The target is segregation and condensation protein B from Campylobacterales.

Target sequence: MNDEEINIMVLLLAISKMENNETLKDVMFQLENAGAFSLKESKKLIKELKNNKLIIDDKLSFSGIQKAKEAEKFFKI

Starting antibody Fv, numbered sequentially along each chain: VH: EVKLVESGPELKKPGETVKISCKASGFNRYLDNINWVKQAPGKGLKWMGWIRLSKSKTTYADDFKGRFAFSLETSASTAYLQINNLKNEDTATYFCARLTVIDGALDYWGQGTTLTVSS VL: DIVMTQAPATLSVTPGDRVSLSCRASQSIRKYVYWYQQKSHESPRLLLKYAKEPESGIPSRFSGSGSGSDFTLTINSVEPEDVGMYYCQNNFPGLVTFGGGTKLEIK

Co-folded model of the target and the binder:
């Protein structure tokens, strides 16, 4: 398990908790302020998640939701 | 169960150094950070900063850049707050508290460490 | 830096009263307000996340409202055990900031 894989799981979890009035940018600010990873890293990972179709129209796809559930299981939350 | 246990009360003189510990159990080293919060007698809560459990990365509030240092001993699951060159105004209760990076809440708190700095 | 202003500073009430505690941010912080209760000689306890989401185990008489810059903690029917300090806290878009607190006391 490398740092990028962990950061992807953290980001998916954070996105899965978004409410309708939140944006991906709001999530990225929260993660940086909490010390997870930088805004620059978040932008890189978002691009990767979009390319892999885990994010569609700034929301988790069905496969994105399944990956977020896997992350919950991995972190035992 | 998430639990934070802080070290006992400290009595110090100005100019001395103190190191307060916060043993964290039941935390997720990938998701959690430890925040430090100061409460002077009869005063409100003042956020001091955090230390990231997975990388020992730190952030300090502006008023706490200088004499204050956060550190972590991962093998003992223990965070530390060190205050150098103690001043009378450092007299306070110091809390450690957990924040998970996926939400913004300080959901678990230590019992507080009372520090008294007097001549 | 975000300034969190709480009002009133002290609120004296009778058990059974419905009370409201105000928390105002110096700029929009969306939903990112958290409420804490601190009883005398105790550590703070998380009451509400995201302005209105109760933490597990919090009595139903505690509720929250607001978004943007104006937030309210409501205690529908105050009980004697609710005496203590109440703090709001924000961490968006900046770092953690607490309000000055509201003291709740029984007449």
């Amino acid at each position: 398990m490398n740092d990028e894989e962990i950061n992807i799981m953290v980001l998916l979890l954070a996105i899965s908790k978004m409410e309708n009035n939140e944006t991906l940018k709001d999530v990225m600010f929260q993660l940086e302020n909490a010390g997870a990873f930088s805004l620059k890293e978040s932008k890189k990972l978002i691009k990767e998640l979009k390319n892999n179709k885990l994010i569609i129209d700034d929301k988790l796809s069905f496969s994105g939701i399944q990956k977020a559930k896997e992350a919950e299981k991995f972190f035992k939350i | 169960e998430v639990k934070l246990v802080e070290s006992g009360p400290e009595l110090k003189k100005p100019g001395e150094t103190v190191k307060i510990s916060c043993k964290a159990s039941g935390f997720n080293r990938y998701l959690d950070n430890i925040n430090w919060v100061k409460q002077a007698p009869g005063k409100g809560l003042k956020w001091m900063g955090w230390i990231r459990l997975s990388k020992s990365k730190t952030t300090y509030a502006d008023d706490f850049k200088g004499r204050f240092a956060f550190s972590l001993e991962t093998s003992a699951s223990t965070a530390y707050l060190q205050i150098n060159n103690l001043k009378n105004e450092d007299t306070a209760t110091y809390f450690c508290a957990r924040l998970t990076v996926i939400d913004g809440a300080l959901d678990y708190w230590g019992q507080g460490t009372t520090l008294t700095v007097s001549s | 830096d975000i300034v969190m202003t709480q009002a009133p500073a002290t609120l004296s009430v009778t058990p059974g009263d419905r009370v409201s505690l105000s928390c105002r941010a110096s700029q929009s912080i969306r939903k990112y307000v958290y409420w804490y209760q601190q009883k005398s000689h105790e550590s703070p306890r998380l009451l509400l996340k995201y302005a209105k989401e109760p933490e597990s185990g919090i009595p139903s008489r505690f509720s929250g409202s607001g978004s943007g810059s104006d937030f309210t903690l409501t205690i529908n029917s105050v009980e004697p055990e609710d005496v203590g300090m109440y703090y709001c806290q924000n961490n968006f878009p900046g770092l953690v900031t607490f309000g000055g607190g509201t003291k709740l006391e029984i007449k």

All structures and effects on binding are a model's predictions, not measurements.

## Step 1

For asparagine in place of light Tyr32 and glutamine in place of light Tyr34, the model expects binding to hold. In CDR-L1, Asn32 trades a hydrogen bond to target Glu22 and packing on Gln30 for a hydrogen bond to Gln30, which may compensate. Tyr34 had only grazed the target. Neither mutation is kept.

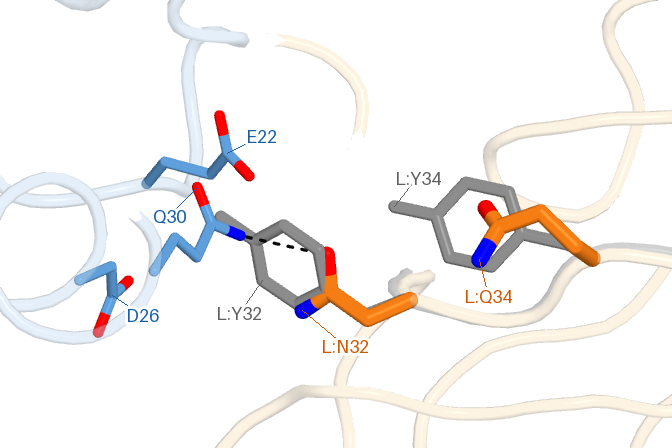
Light Asn32 and Gln34 with target Glu22, Asp26 and Gln30 (old side chains gray, new orange, target blue). Each close-up shows one of several predicted models, with close polar atoms joined by dashes; the discussion ignores those that don't recur across predictions.

## Step 2

Glycine in place of heavy Asn28, with tyrosine in place of light Phe92, is expected to lower affinity. Tyr92 in CDR-L3 adds a hydrogen bond to target Asp26. In CDR-H1, however, Gly28 cannot make asparagine's hydrogen bond to the target Phe75 backbone, and heavy Leu31 leaves Phe75 and Ile77. These losses may outweigh the gain, and the pair is dropped.

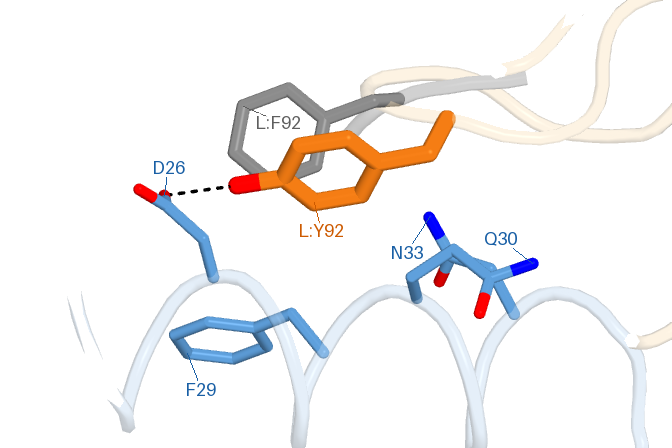
Tyrosine in place of light Phe92, with target Asp26, Phe29 and Gln30.

## Step 3

Versus the best design so far, the variant with alanine in place of heavy Leu31 and glutamine in place of light Arg30 is predicted to be the weaker binder. The short Ala31 reaches target Phe75 but not Ile77. Neutral Gln30 still hydrogen-bonds to target Asn21 but loses the salt bridge to Asp26. Their effects cannot be separated, and neither is retained.

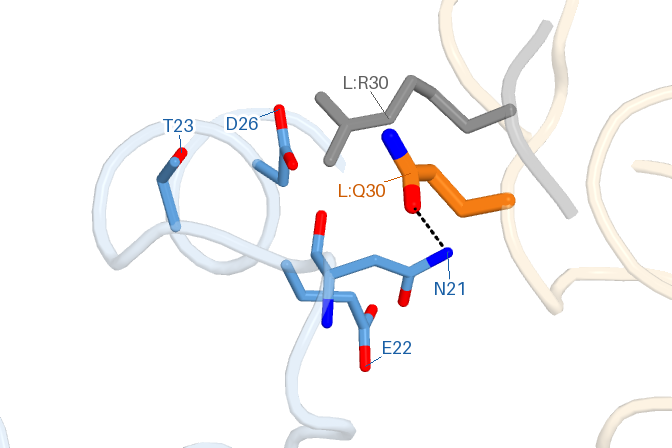
Glutamine in place of light Arg30, with target Asn21, Glu22 and Asp26.

## Step 4

With phenylalanine in place of heavy Arg52 and serine in place of light Asn91, predicted binding holds. In CDR-H2, Phe52 cannot hydrogen-bond to the target Gly35 backbone, but it packs against Gly35 and Ala36, apparently a fair exchange. Light position 91 makes only glancing contact before and after. The starting design stays.

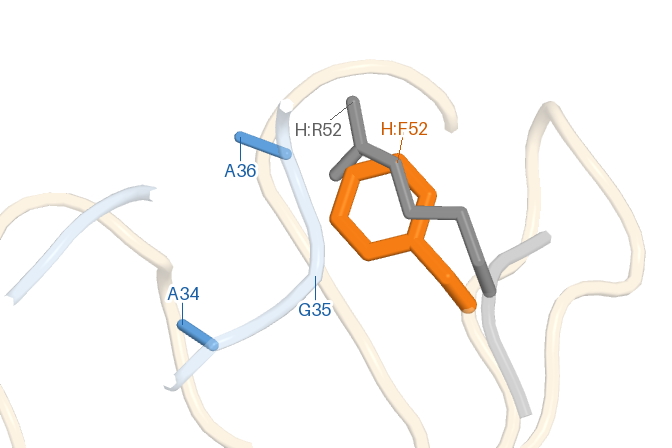
Phenylalanine in place of heavy Arg52, with target Ala34, Gly35 and Ala36.

## Step 5

Leucine in place of heavy Ile102, with glutamate in place of light Arg30, is expected to leave affinity intact. Leu102 in CDR-H3 keeps the hydrophobic contact with target Leu13 but not the packing on Lys17. Light Glu30 puts a like charge beside target Asp26, so either that salt bridge matters little or other changes offset its loss. Neither mutation is adopted.

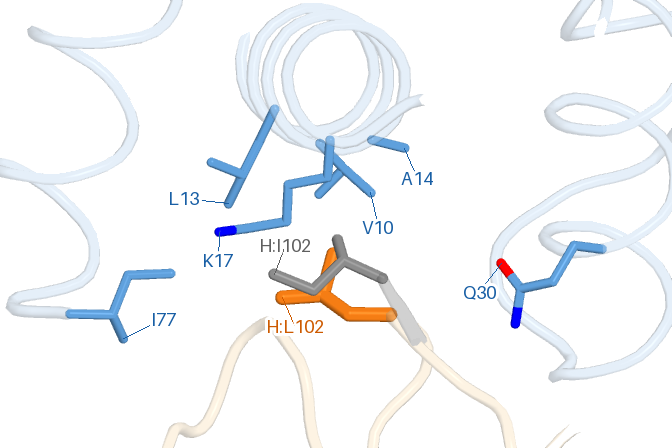
Leucine in place of heavy Ile102, with target Val10, Leu13 and Lys17.

## Step 6

The variant with phenylalanine in place of heavy Asn28 and histidine in place of light Tyr32 is predicted to be a weaker binder than the best design so far. His32 preserves tyrosine's contacts and adds a hydrogen bond to target Gln30. The likelier cause is Phe28, which loses the bond to target Phe75 while heavy Tyr30 also leaves that residue. Both mutations are discarded.

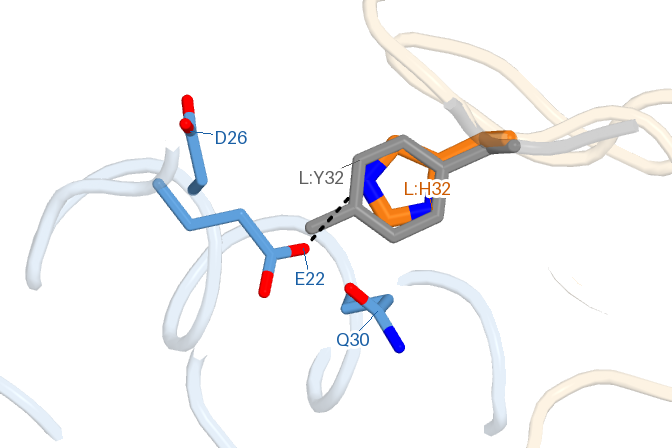
Histidine in place of light Tyr32, with target Glu22, Asp26 and Gln30.

## Step 7

For glutamine in place of light Arg30 and threonine in place of light Lys31, the model expects binding to fall. Together they remove the CDR-L1 salt bridges to target Glu19, Glu22 and Asp26. Given step 5, this acidic patch may tolerate losing one positive partner but not both. The pair is set aside.

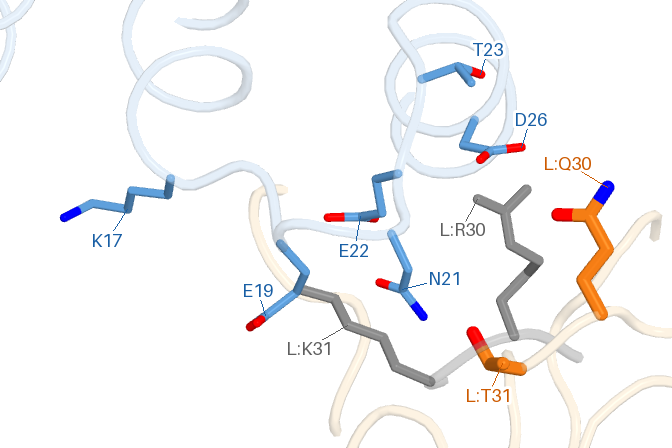
Light Gln30 and Thr31 with target Glu19, Asn21, Glu22 and Asp26.

## Step 8

Threonine in place of light Tyr32, with proline in place of light Gly94, is expected to lower affinity. Thr32 reaches neither target Glu22 nor Gln30, and light Lys31 loses its salt bridges. Proline, which has no backbone NH, gives up Gly94's hydrogen bond to target Asn33. Any of these losses could contribute, and neither mutation is kept.

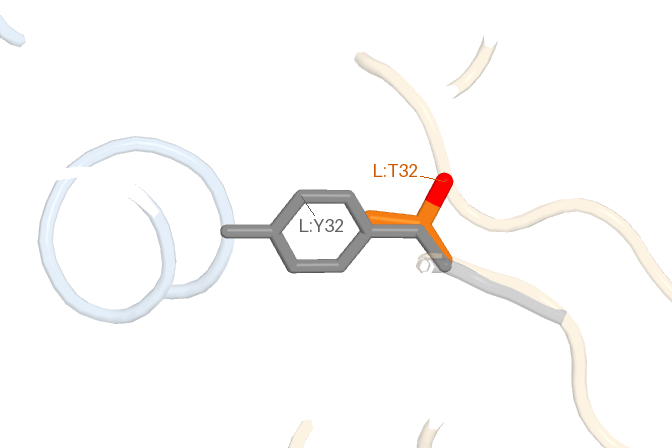
Threonine in place of light Tyr32, with the old binder overlaid on the new pose and no target residue close enough to draw.

## Step 9

The variant with glycine in place of heavy Asn28 and leucine in place of light Tyr34 is modelled as a weaker binder than the best design so far. As in step 2, the hydrogen bond to target Phe75 disappears and heavy Leu31 loses its packing. Tyr34 hardly met the target, so Gly28 is the likelier cause. Both are dropped.

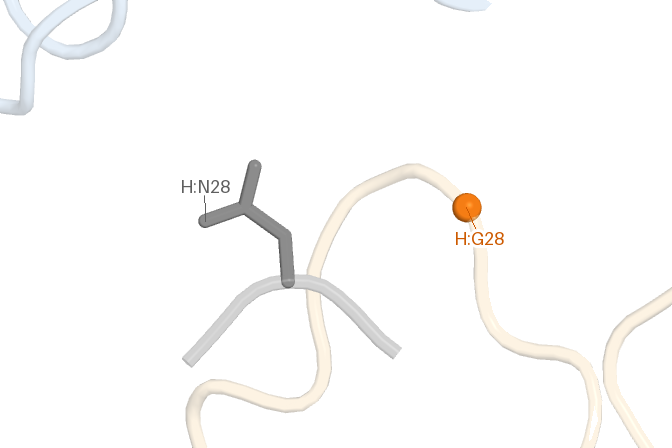
Glycine in place of heavy Asn28, with the old binder overlaid on the new pose and no target residue within drawing range.

## Step 10

For isoleucine in place of heavy Tyr30 and asparagine in place of light Leu95, the model expects binding to hold. Ile30 keeps target Ile6 but loses the ring's contacts with Phe74 and Phe75. Heavy Ile102 now packs on Phe75, perhaps compensating. Light Leu95 had only brushed target Asn33. The starting design is retained.

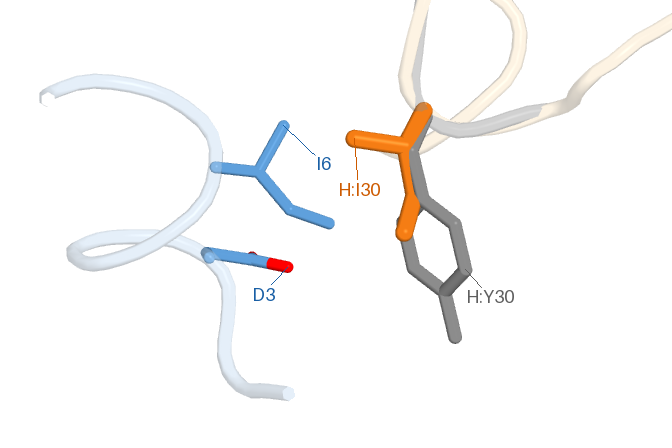
Isoleucine in place of heavy Tyr30, with target Asp3 and Ile6 and the old binder overlaid on the new pose.

## Step 11

Alanine in place of heavy Leu31, with aspartate in place of heavy Arg52, is expected to leave affinity intact. Ala31 only skims target Phe75, and Asp52 loses arginine's contacts with Gly35. New packing by heavy Ile102 and light Arg30 may help, but the contacts do not fully explain this tolerance. Neither mutation is adopted.

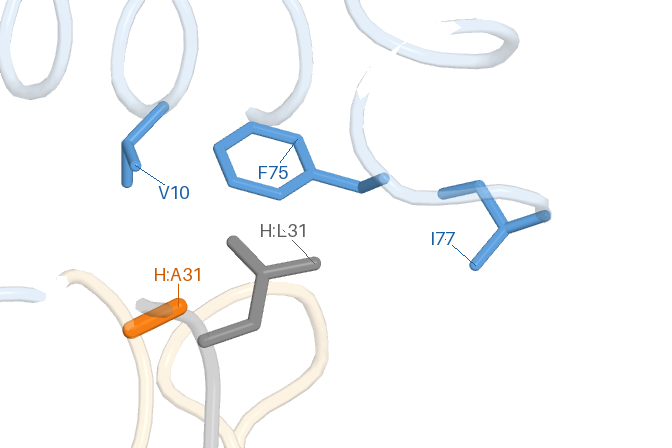
Alanine in place of heavy Leu31, with target Val10, Phe75 and Ile77.

## Step 12

Versus the best design so far, the variant with isoleucine in place of light Phe92 and lysine in place of light Pro93 is predicted to be the stronger binder. Ile92 gives up packing on target Asp26 and Phe29. Lys93 keeps the backbone hydrogen bond to target Asn33 and lies against Glu32, a plausible match of charges although no salt bridge is modelled. The backbones of heavy Val101 and Ile102 also gain hydrogen bonds to target Gln30, suggesting a shift in fit. Both mutations are carried forward.

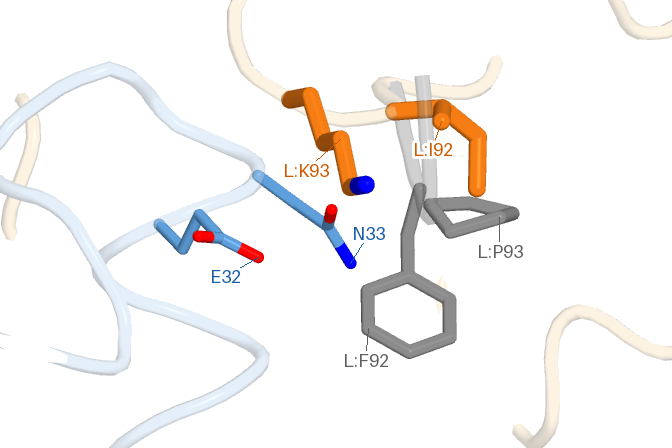
Light Ile92 and Lys93 with target Glu32 and Asn33, the old binder overlaid on the new pose.

## Step 13

For valine in place of heavy Asn28 and histidine in place of light Lys93, the model expects binding to fall. Val28 packs on target Phe75 but cannot hydrogen-bond through its side chain. The shorter His93 keeps the backbone bond to target Asn33 but leaves Glu32. Either loss could be responsible, and the step 12 design stays.

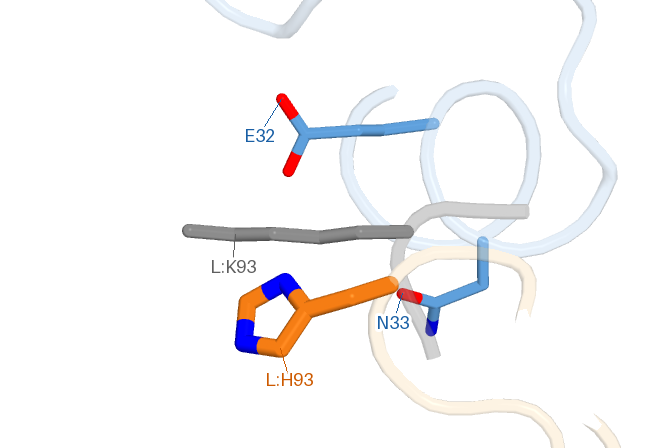
Histidine in place of light Lys93, with target Glu32 and Asn33.

## Step 14

Leucine in place of heavy Ile102, with arginine in place of light Leu95, is expected to raise affinity. The contacts do not show why. Leu102 retains target Leu13 but loses Lys17 and Gln30, while Arg95, like leucine, only grazes Asn33. Extra positive charge might suit this acidic surface, but neither mutation is tested alone. Both are carried forward.

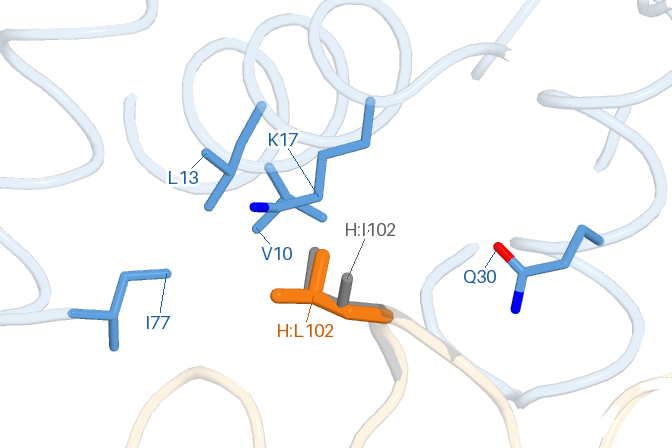
Leucine in place of heavy Ile102, with target Leu13, Lys17 and Gln30.

## Step 15

The variant with isoleucine in place of heavy Thr100 and glutamate in place of light Asn91 is predicted to be a far weaker binder than the best design so far. Heavy position 100 makes no lasting target contact either way. Glu91 extends asparagine's packing on target Asn33 to Ala34, but light Gly94 loses its backbone hydrogen bond with target Glu32. A carboxylate may be poorly accommodated here. The pair is discarded.

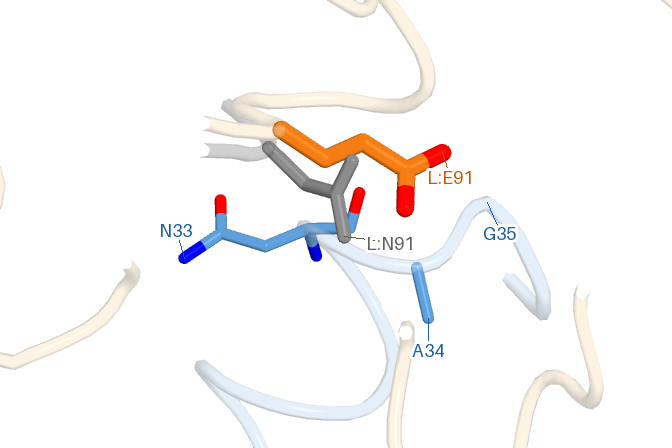
Glutamate in place of light Asn91, with target Asn33, Ala34 and Gly35.

## Step 16

For valine in place of heavy Ile34 and glutamate in place of light Asn91, the model expects binding to fall. Heavy position 34 has no stable target contact. Glu91 again packs on target Asn33 and Ala34, and the light Gly94 bond to target Glu32 again disappears. The predicted drop is smaller, so Ile100 may have added to the previous one. Neither mutation is kept.

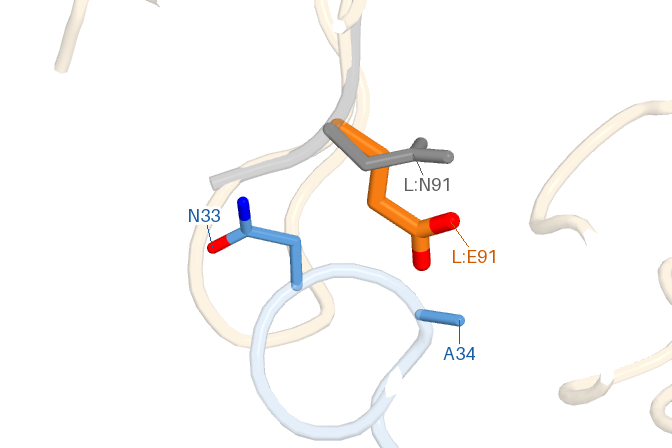
Glutamate in place of light Asn91, with target Asn33 and Ala34.

## Step 17

Glycine in place of heavy Ser56, with glutamate in place of light Asn91, is expected to lower affinity. Heavy position 56 makes no consistent target contact, while Glu91 brings the same packing and the same lost bond. Its recurrence with three different partners implicates the glutamate, perhaps through burying a charge near target Glu32. Both mutations are dropped.

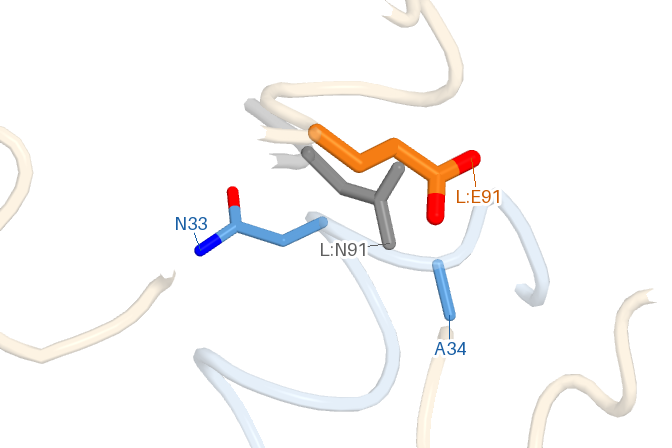
Glutamate in place of light Asn91, beside target Asn33 and Ala34.

## The resulting design

The best design overall comes from step 14 and carries light Ile92, Lys93 and Arg95 and heavy Leu102. It is predicted to bind far better than the start, with a confidently modelled interface.

Final sequence: VH: EVKLVESGPELKKPGETVKISCKASGFNRYLDNINWVKQAPGKGLKWMGWIRLSKSKTTYADDFKGRFAFSLETSASTAYLQINNLKNEDTATYFCARLTVLDGALDYWGQGTTLTVSS VL: DIVMTQAPATLSVTPGDRVSLSCRASQSIRKYVYWYQQKSHESPRLLLKYAKEPESGIPSRFSGSGSGSDFTLTINSVEPEDVGMYYCQNNIKGRVTFGGGTKLEIK

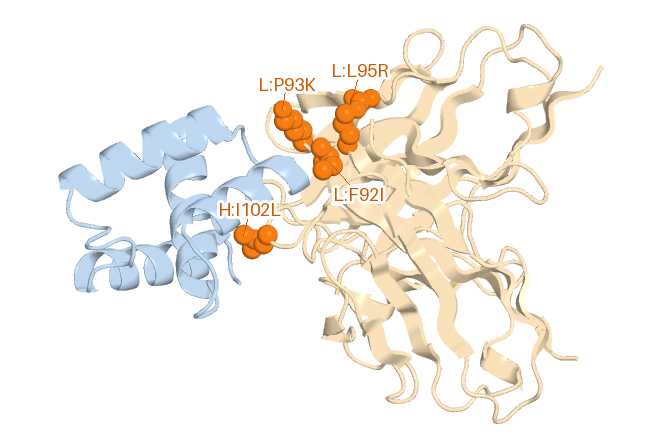
The final complex, with the target pale blue, the binder pale orange and the changed side chains as orange spheres.

The predictions favor a CDR-L3 that hydrogen-bonds through its backbone to target Glu32 and Asn33, with lysine at light 93, glycine at 94 and a small neutral residue at 91. They also favor positive charge in CDR-L1 facing target Glu22 and Asp26, with the case stronger for light Lys31 than for Arg30.

On the heavy chain, the favored design anchors Asn28 to the target Phe75 backbone and sets hydrophobic Leu99, Val101 and Leu102 against target Ala34, Ala36 and Leu13. Heavy Tyr30, Leu31 and Arg52 also contact the target but appear more tolerant of change.

The predictions argue against replacing heavy Asn28, placing glutamate at light 91, or removing both CDR-L1 positive charges. Light Pro94 is also suspect. Because every mutation is tested in a pair, these single-position preferences remain inferences.